Biochemist: The target is ribonuclease P/MRP protein subunit POP5 from Lampyrinae: MVRHKQRYMVIEINSPQQRKDDSLVIPSSALYRALSKKVQQLHGDFGSAAIREGFVAKYFNEKTRIAIVRSRHGPHKLITTVLPFVTEIDKKQVSLVTLYTGATMRQCFKFILNHQRKKIDELCANLQSDEEKTAISEAFLKFHNKTLL

The starting minibinder is: DEFEEEMEEILEEIQALFIRMENHYEQLEELEEYLMEIAEEYDEDDDEYFEEAEEAFEEMVITFMEYRSVLLDLIENLVELSRVRRARRRARRQ

Computed backbone of the complex, before any changes:
């Protein structure tokens, strides 16, 4: 038996009209349906048949707005091409961007850690007081494995 | 003062969360090593077993990303607390 090659797409889902501190609630099933519908609309029955096997919405986090979608290698391009045209999911206005495409979940995980490290650094740089920066720096220095920041 | 106490509580939550993240990451690495070992055993009858181990690894990665999202939320709370404190100090000096 030959194992099928997979592709994992790390997707950022934003809503320009919602504040950043609000959770963006989108069930994985709604993401799956919205992408499937757009593939049918733009690529027809051929596109829908091509992605049917192996297409899974694996993950979406409401606070980080990061989703992971898995597809077979090859058909995954049908999914990435429709992302700019998905403007609404569950009556919420959205914008979808592919951040990374990997062959394994491990590769996507490493990408997400690095991507979020930049956000952590940006947030910490927004602190104005030396006193506040010191308190946060001391808390972070107690972390044993700083690659997890 | 009240802001100092709230800040200390959030910092304590971050430390507790990071300990959980470190422990979980060690388990992730152990499972990845296991996957590498069974991948070296080329046996067609074990394809379902390998797929189950891969799914377990993916679930652990998802769990770690959930922990990370809570960490980011806690850091955002610290930044917001800092902004509110600064705004109050500025208002009192005017």
């Amino acid at each position: 038996m030959v194992r099928h090659k997979q592709r994992y797409m790390v997707i950022e889902i934003n809503s320009p009209q919602q504040r950043k501190d609000d959770s963006l609630v989108i069930p994985s099933s709604a993401l799956y349906r919205a992408l499937s519908k757009k593939v049918q609309q733009l690529h027809g029955d051929f596109g829908s048949a091509a992605i049917r096997e192996g297409f899974v919405a694996k993950y979406f986090n409401e606070k980080t707005r990061i989703a992971i979608v898995r597809s077979r290698h090859g058909p995954h391009k049908l999914i990435t091409t429709v992302l700019p045209f998905v403007t609404e999911i569950d009556k919420k206005q959205v914008s979808l961007v592919t951040l990374y495409t990997g062959a394994t979940m491990r590769q996507c995980f490493k990408f997400i850690l690095n991507h979020q490290r930049k956000k952590i650094d940006e947030l910490c740089a927004n602190l104005q007081s030396d006193e506040e920066k010191t308190a946060i720096s001391e808390a972070f220095l107690k972390f044993h494995n700083k690659t997890l920041l | 003062d009240e802001f100092e106490e709230e800040m200390e509580e959030i910092l304590e939550e971050i430390q507790a969360l990071f300990i959980r993240m470190e422990n979980h990451y060690e388990q992730l690495e152990e499972l990845e090593e296991y996957l590498m070992e069974i991948a070296e055993e080329y046996d067609e009858d074990d394809d379902e077993y390998f797929e189950e181990a891969e799914e377990a690894f993916e679930e652990m990665v998802i769990t770690f990303m959930e922990y990370r999202s809570v960490l980011l939320d806690l850091i955002e709370n610290l930044v917001e607390l800092s902004r509110v404190r600064r705004a109050r100090r500025r208002a009192r000096r005017q």

Structural biologist: All structures and mutation effects here are computed predictions, not measurements.

Biochemist: Tell me what E66R/L78Q does to predicted affinity for the target.

Structural biologist: Lowers it, so the starting design remains the incumbent. In the binder's second helix, Glu66 hydrogen-bonds to target Tyr59 and Asn61, whereas arginine only rests against Tyr59. Position 78 trades hydrophobic contact with target Ile136 for a hydrogen bond to Glu132, and the binder shifts. Either mutation could be responsible.

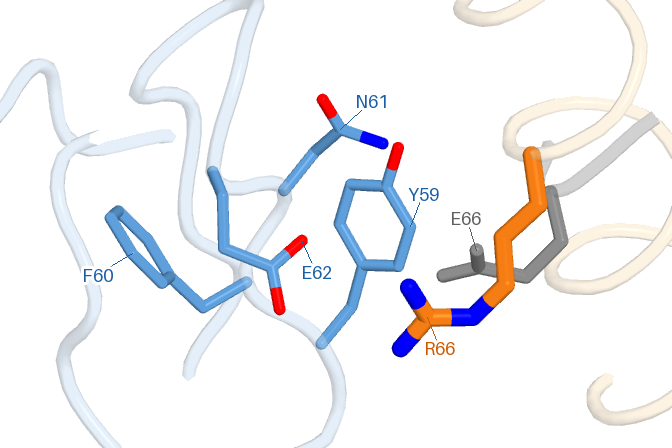
E66R beside target Tyr59 and Asn61, with the old side chain gray, the new one orange and target residues blue. The close-ups each come from a single predicted structure, whose polar contacts are dashed; some don't hold up in repeat predictions, and the text doesn't count them.

Biochemist: Does the L28F/L78K variant retain less predicted affinity than the incumbent?

Structural biologist: Yes, it retains less. The binder repositions, and residue 28, in its first helix, leaves target Phe109 for Phe143, Lys146 and Leu149. Binder Lys78 pairs with target Glu132, again giving up the contact with Ile136.

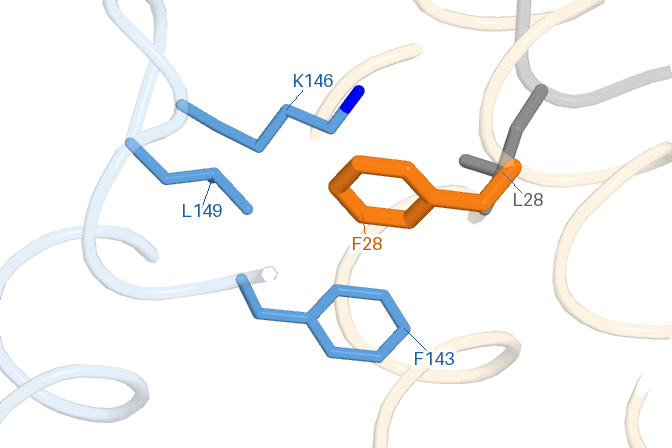
L28F near target Phe143, Lys146 and Leu149, with the old binder overlaid on the new pose.

Biochemist: True or false: R68T is predicted to bind less tightly than the incumbent.

Structural biologist: False; it is predicted to bind more tightly and becomes the incumbent. In the binder's second helix, Arg68 hydrogen-bonds to target Gln116 and the backbones of Leu113, Leu148 and Leu149. Threonine instead nestles against target Gln116 and Phe140, while binder Ile14 and Phe18 reach target Ile136. The compact side chain may let both helices seat better.

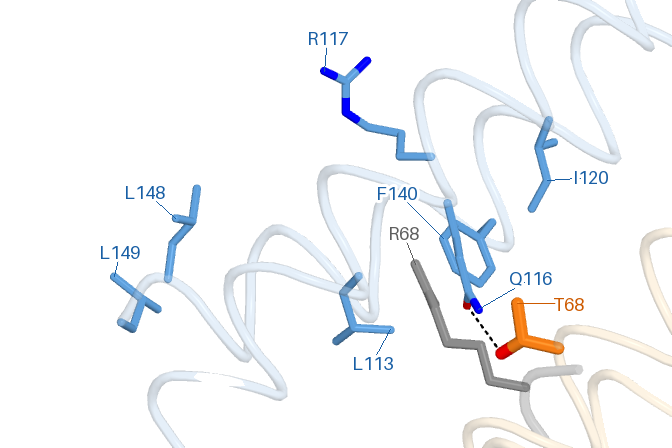
R68T among target Leu113, Gln116, Phe140, Leu148 and Leu149.

Biochemist: With R68T carried forward, does L72M disrupt association with the target?

Structural biologist: No, modelled association is essentially unaffected, and the incumbent stays. Binder Leu72 touches target Lys119 and Ile120; methionine keeps Ile120 and meets Gln116 and Leu123. One hydrophobic side chain apparently substitutes for another.

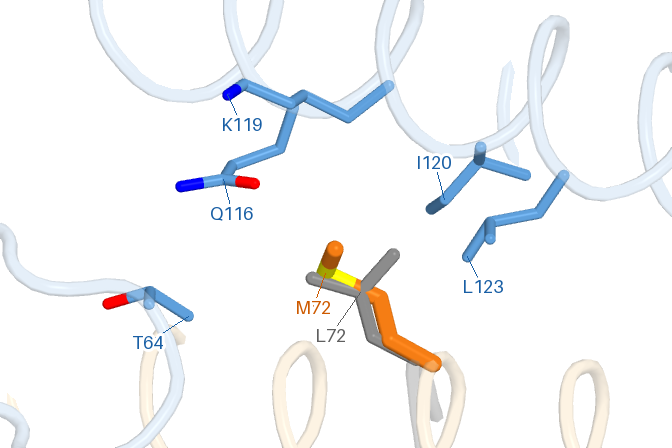
L72M beside target Gln116, Lys119, Ile120 and Leu123.

Biochemist: Does F18L/L72I reduce affinity?

Structural biologist: No, predicted affinity seems steady, so neither is adopted. In the binder's first helix, Phe18 spans target Ile136, Ala139, Phe140 and Phe143, while leucine reaches only Ala139. Binder Ile72 keeps target Ile120. The contacts don't explain why losing that much packing is tolerated.

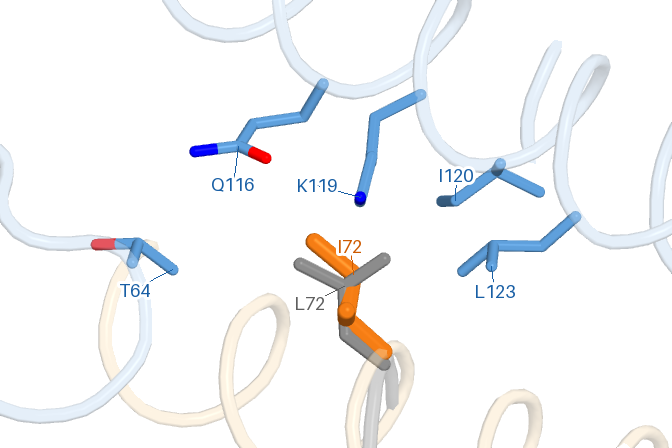
L72I beside target Lys119, Ile120 and Leu123.

Biochemist: Tell me what I62L/L72S does to predicted affinity.

Structural biologist: Lowers it sharply. Binder Ile62 lies against target Lys58, Tyr59 and Met105, but leucine finds no lasting contact. Binder Ser72 hydrogen-bonds to target Gln116 and abandons Ile120. Loosening two patches along the second helix probably accounts for the drop.

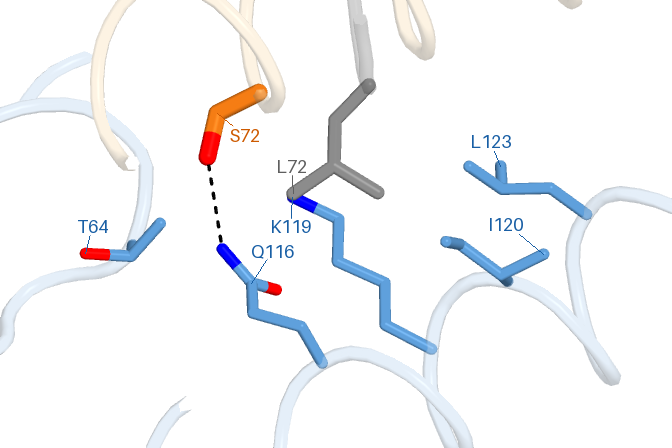
L72S beside target Gln116, Lys119 and Ile120.

Biochemist: Does V79Q retain less affinity than the incumbent?

Structural biologist: Yes, far less in the prediction. Late in the binder's second helix, Val79 sits against target Asn126 and Leu127. Glutamine keeps Leu127 and hydrogen-bonds to the backbone of target Leu123, but a long polar side chain may suit this leucine-lined surface poorly.

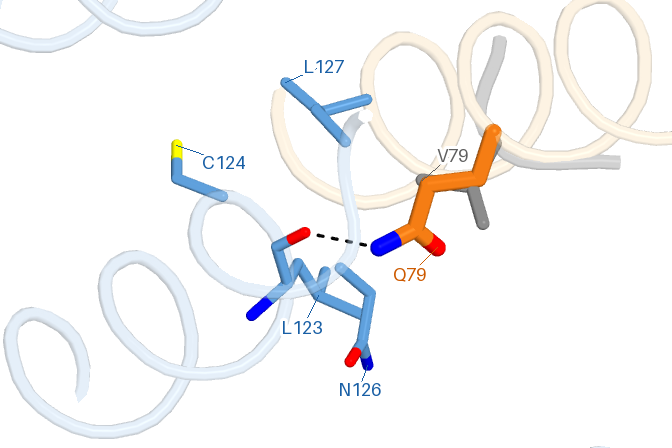
V79Q near target Leu123, Asn126 and Leu127.

Biochemist: True or false: E54Y/T68L binds less tightly than the incumbent.

Structural biologist: True, it is predicted to bind less tightly. Binder position 54 exchanges a salt bridge with target Arg3 for a hydrogen bond to Tyr8. Binder Leu68 keeps target Phe140 but swaps Gln116 for Leu113. The two effects can't be separated.

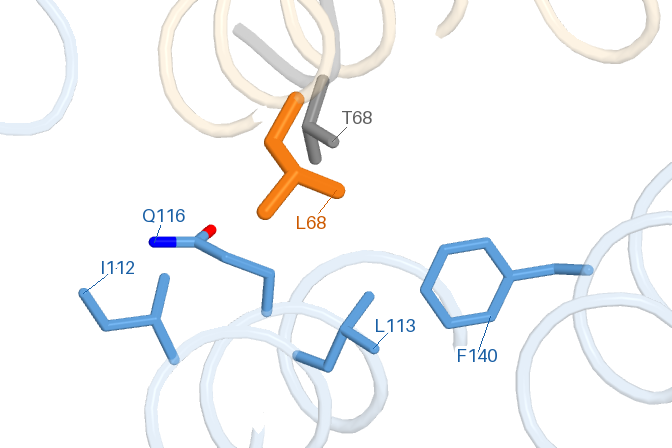
T68L among target Leu113, Gln116 and Phe140.

Biochemist: Does L11N/R86L disrupt association?

Structural biologist: No, computed association is about the same, and the incumbent stands. Binder Asn11 hydrogen-bonds to target Glu132, which leucine simply leans on, and position 86 touches target Gln128 either way. This end of the interface seems to accept both changes.

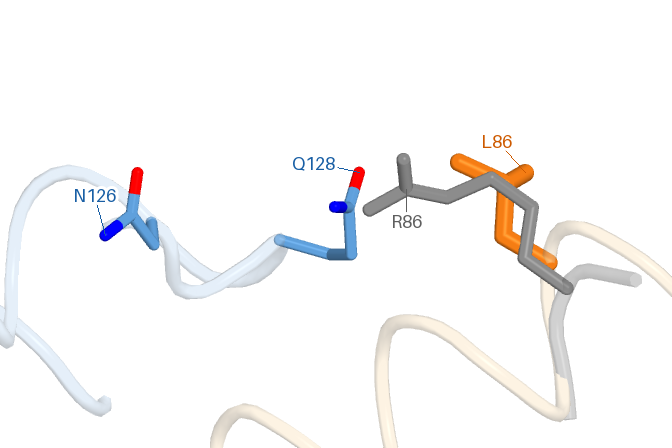
R86L near target Asn126 and Gln128.

Biochemist: Does Y25S/E55F reduce affinity?

Structural biologist: Yes, predicted affinity seems to decrease. The binder's first-helix Tyr25 contacts target Phe109, Phe143 and Lys146 and hydrogen-bonds to the Thr147 backbone; serine merely grazes Arg106. Binder Phe55 forfeits glutamate's salt bridges to target Lys58 and Arg70 without finding a stable partner. Either loss could matter.

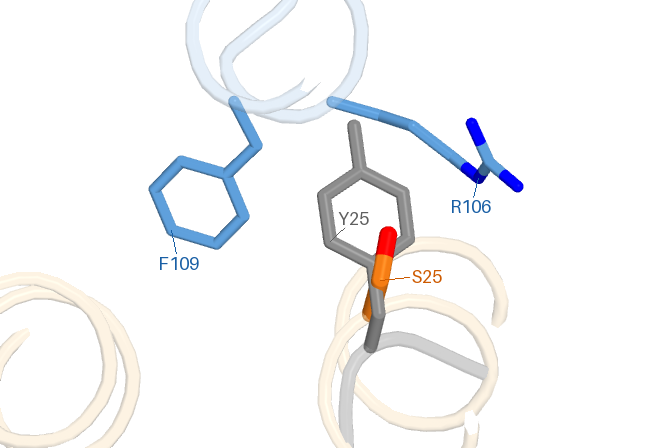
Y25S near target Arg106 and Phe109, with the old binder overlaid on the new pose.

Biochemist: Tell me what L78K alone does to predicted affinity.

Structural biologist: Lowers it greatly. The incumbent's Leu78 rests on target Leu127. Lysine keeps that contact and adds Glu132, but the binder's first helix loses some packing. Since glutamine and lysine here also appear in the earlier weaker-ranked variants, I infer that this position prefers a hydrophobic side chain.

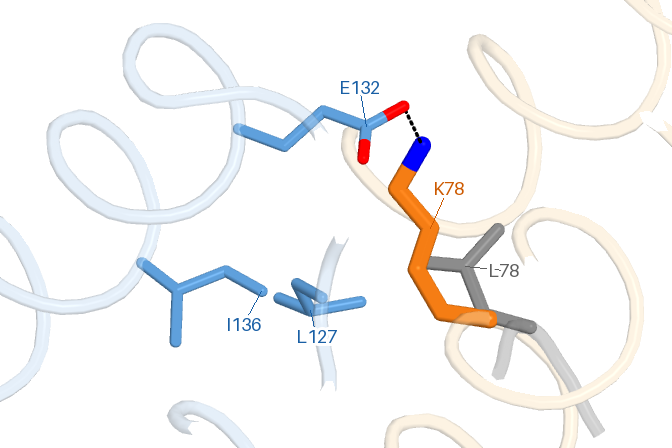
L78K beside target Leu127, Glu132 and Ile136.

Biochemist: Does E54Y/R86A retain less affinity than the incumbent?

Structural biologist: Yes, it is expected to retain much less. Binder Tyr54 again bonds to target Tyr8 at the expense of the Arg3 salt bridge, and binder Ala86 hardly reaches target Gln128. Both Tyr54 variants fall behind, which suggests the charge pair matters, though neither isolates it.

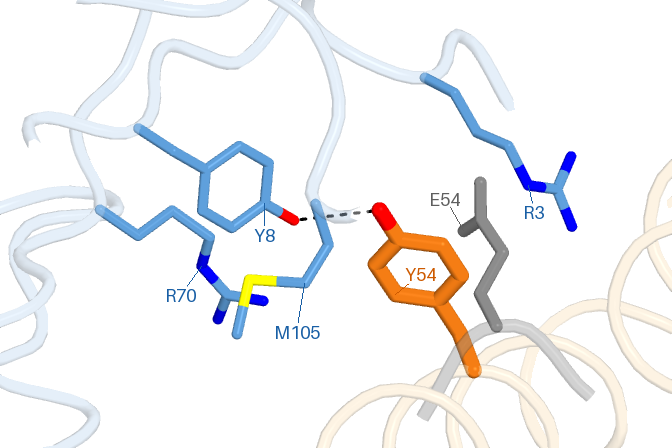
E54Y near target Arg3, Tyr8 and Arg70.

Biochemist: True or false: M60F binds less tightly than the incumbent.

Structural biologist: False; predicted binding is roughly equal, so methionine stays. Binder Met60 has no consistent target partner, while phenylalanine reaches target Phe109. Contacts lost by binder Phe18 and Met21 may offset that gain.

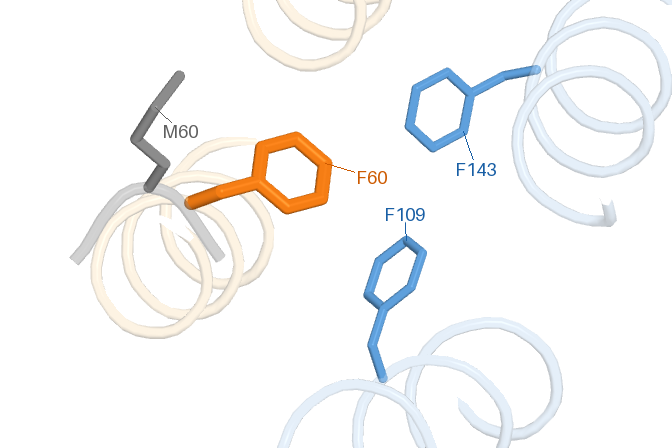
M60F near target Phe109 and Phe143.

Biochemist: Does E58Y disrupt association?

Structural biologist: Yes, modelled association is severely disrupted. In the binder's second helix, Glu58 forms salt bridges with target Lys58 and Arg70 and a hydrogen bond with Tyr8. Tyrosine bonds to the backbone of target Lys58 and touches Ile68 and Met105, but lacks the negative charge this basic patch appears to want.

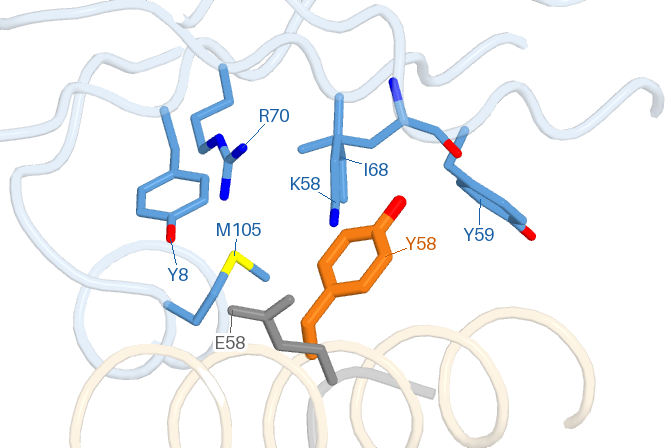
E58Y among target Tyr8, Lys58, Ile68, Arg70 and Met105.

Biochemist: Does E32D/D73L reduce affinity?

Structural biologist: No, predicted affinity seems steady, and neither is kept. Binder Asp32, though shorter than glutamate, preserves the salt bridge to target Arg106. Binder Leu73 gives up the one to target Lys63, apparently at little cost.

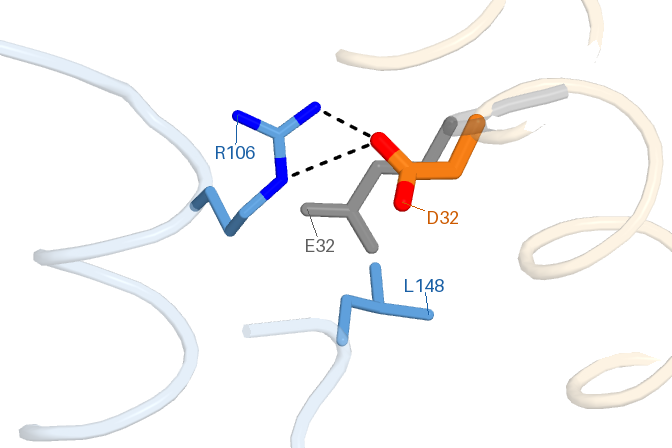
E32D near target Arg106 and Leu148.

Biochemist: Tell me what I14F does to predicted affinity.

Structural biologist: Lowers it steeply. The binder's first-helix Ile14 fits against target Ile136, whereas phenylalanine only brushes it, and binder Phe18 loses that contact too. The ring may be the wrong shape for this space.

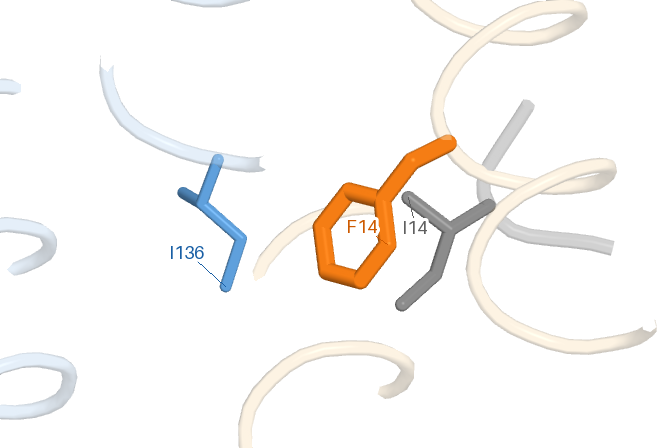
I14F beside target Ile136.

Biochemist: Does I62F/E66D retain less predicted affinity than the incumbent?

Structural biologist: No, it holds more and takes over. Binder Phe62 covers target Lys58, Tyr59 and Met105, as isoleucine does, but with a broader face. The incumbent's Glu66 only touches target Tyr59, while the shorter aspartate hydrogen-bonds to Tyr59 and Asn61. Either could drive the gain, which comes despite binder Glu55 losing its salt bridges.

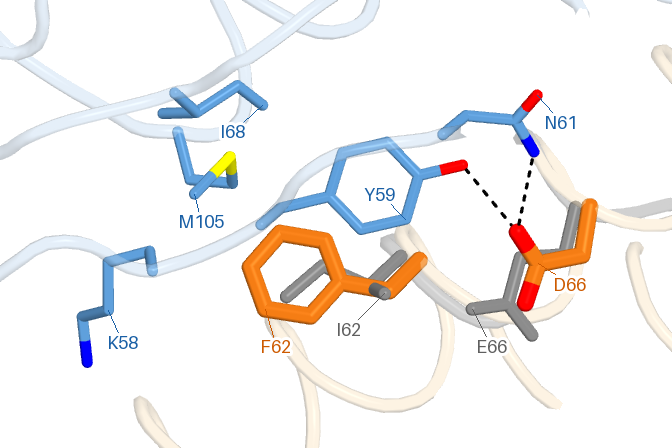
I62F/E66D beside target Lys58, Tyr59, Asn61 and Met105.

Biochemist: Which design is best overall?

Structural biologist: R68T/I62F/E66D, predicted to bind far better than the start: DEFEEEMEEILEEIQALFIRMENHYEQLEELEEYLMEIAEEYDEDDDEYFEEAEEAFEEMVFTFMDYTSVLLDLIENLVELSRVRRARRRARRQ

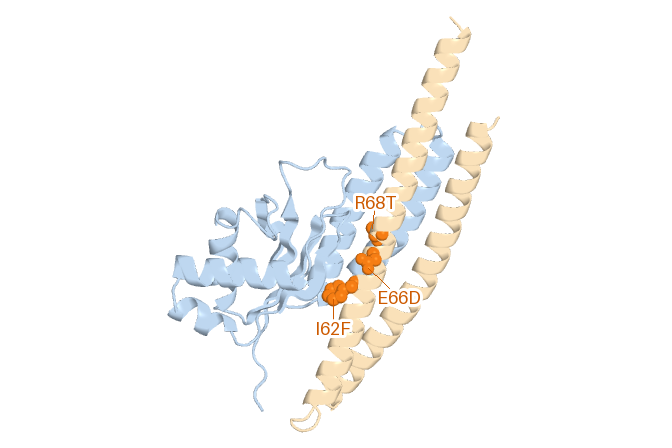
The final complex, with the target pale blue, the binder pale orange and side chains that differ from the start as orange spheres.

Biochemist: What does this target want from a binder?

Structural biologist: Against the target's helices and adjoining Leu127, the predictions favor well-fitted hydrophobic side chains: binder Ile14, Leu78 and Val79, with leucine, isoleucine or methionine at 72. They prefer compact threonine to arginine at 68, and probably an aromatic residue at 25.

Along the target's strands, they favor binder Phe62 together with Asp66. They also favor acids facing the target's basic residues, most clearly binder Glu58 opposite target Lys58, and probably binder Glu54 opposite target Arg3.

They disfavor polar replacements at binder positions 78, 79 and probably 72, phenylalanine at 14, and trading those acids for tyrosine. A new hydrogen bond often fails to repay lost packing or charge pairing.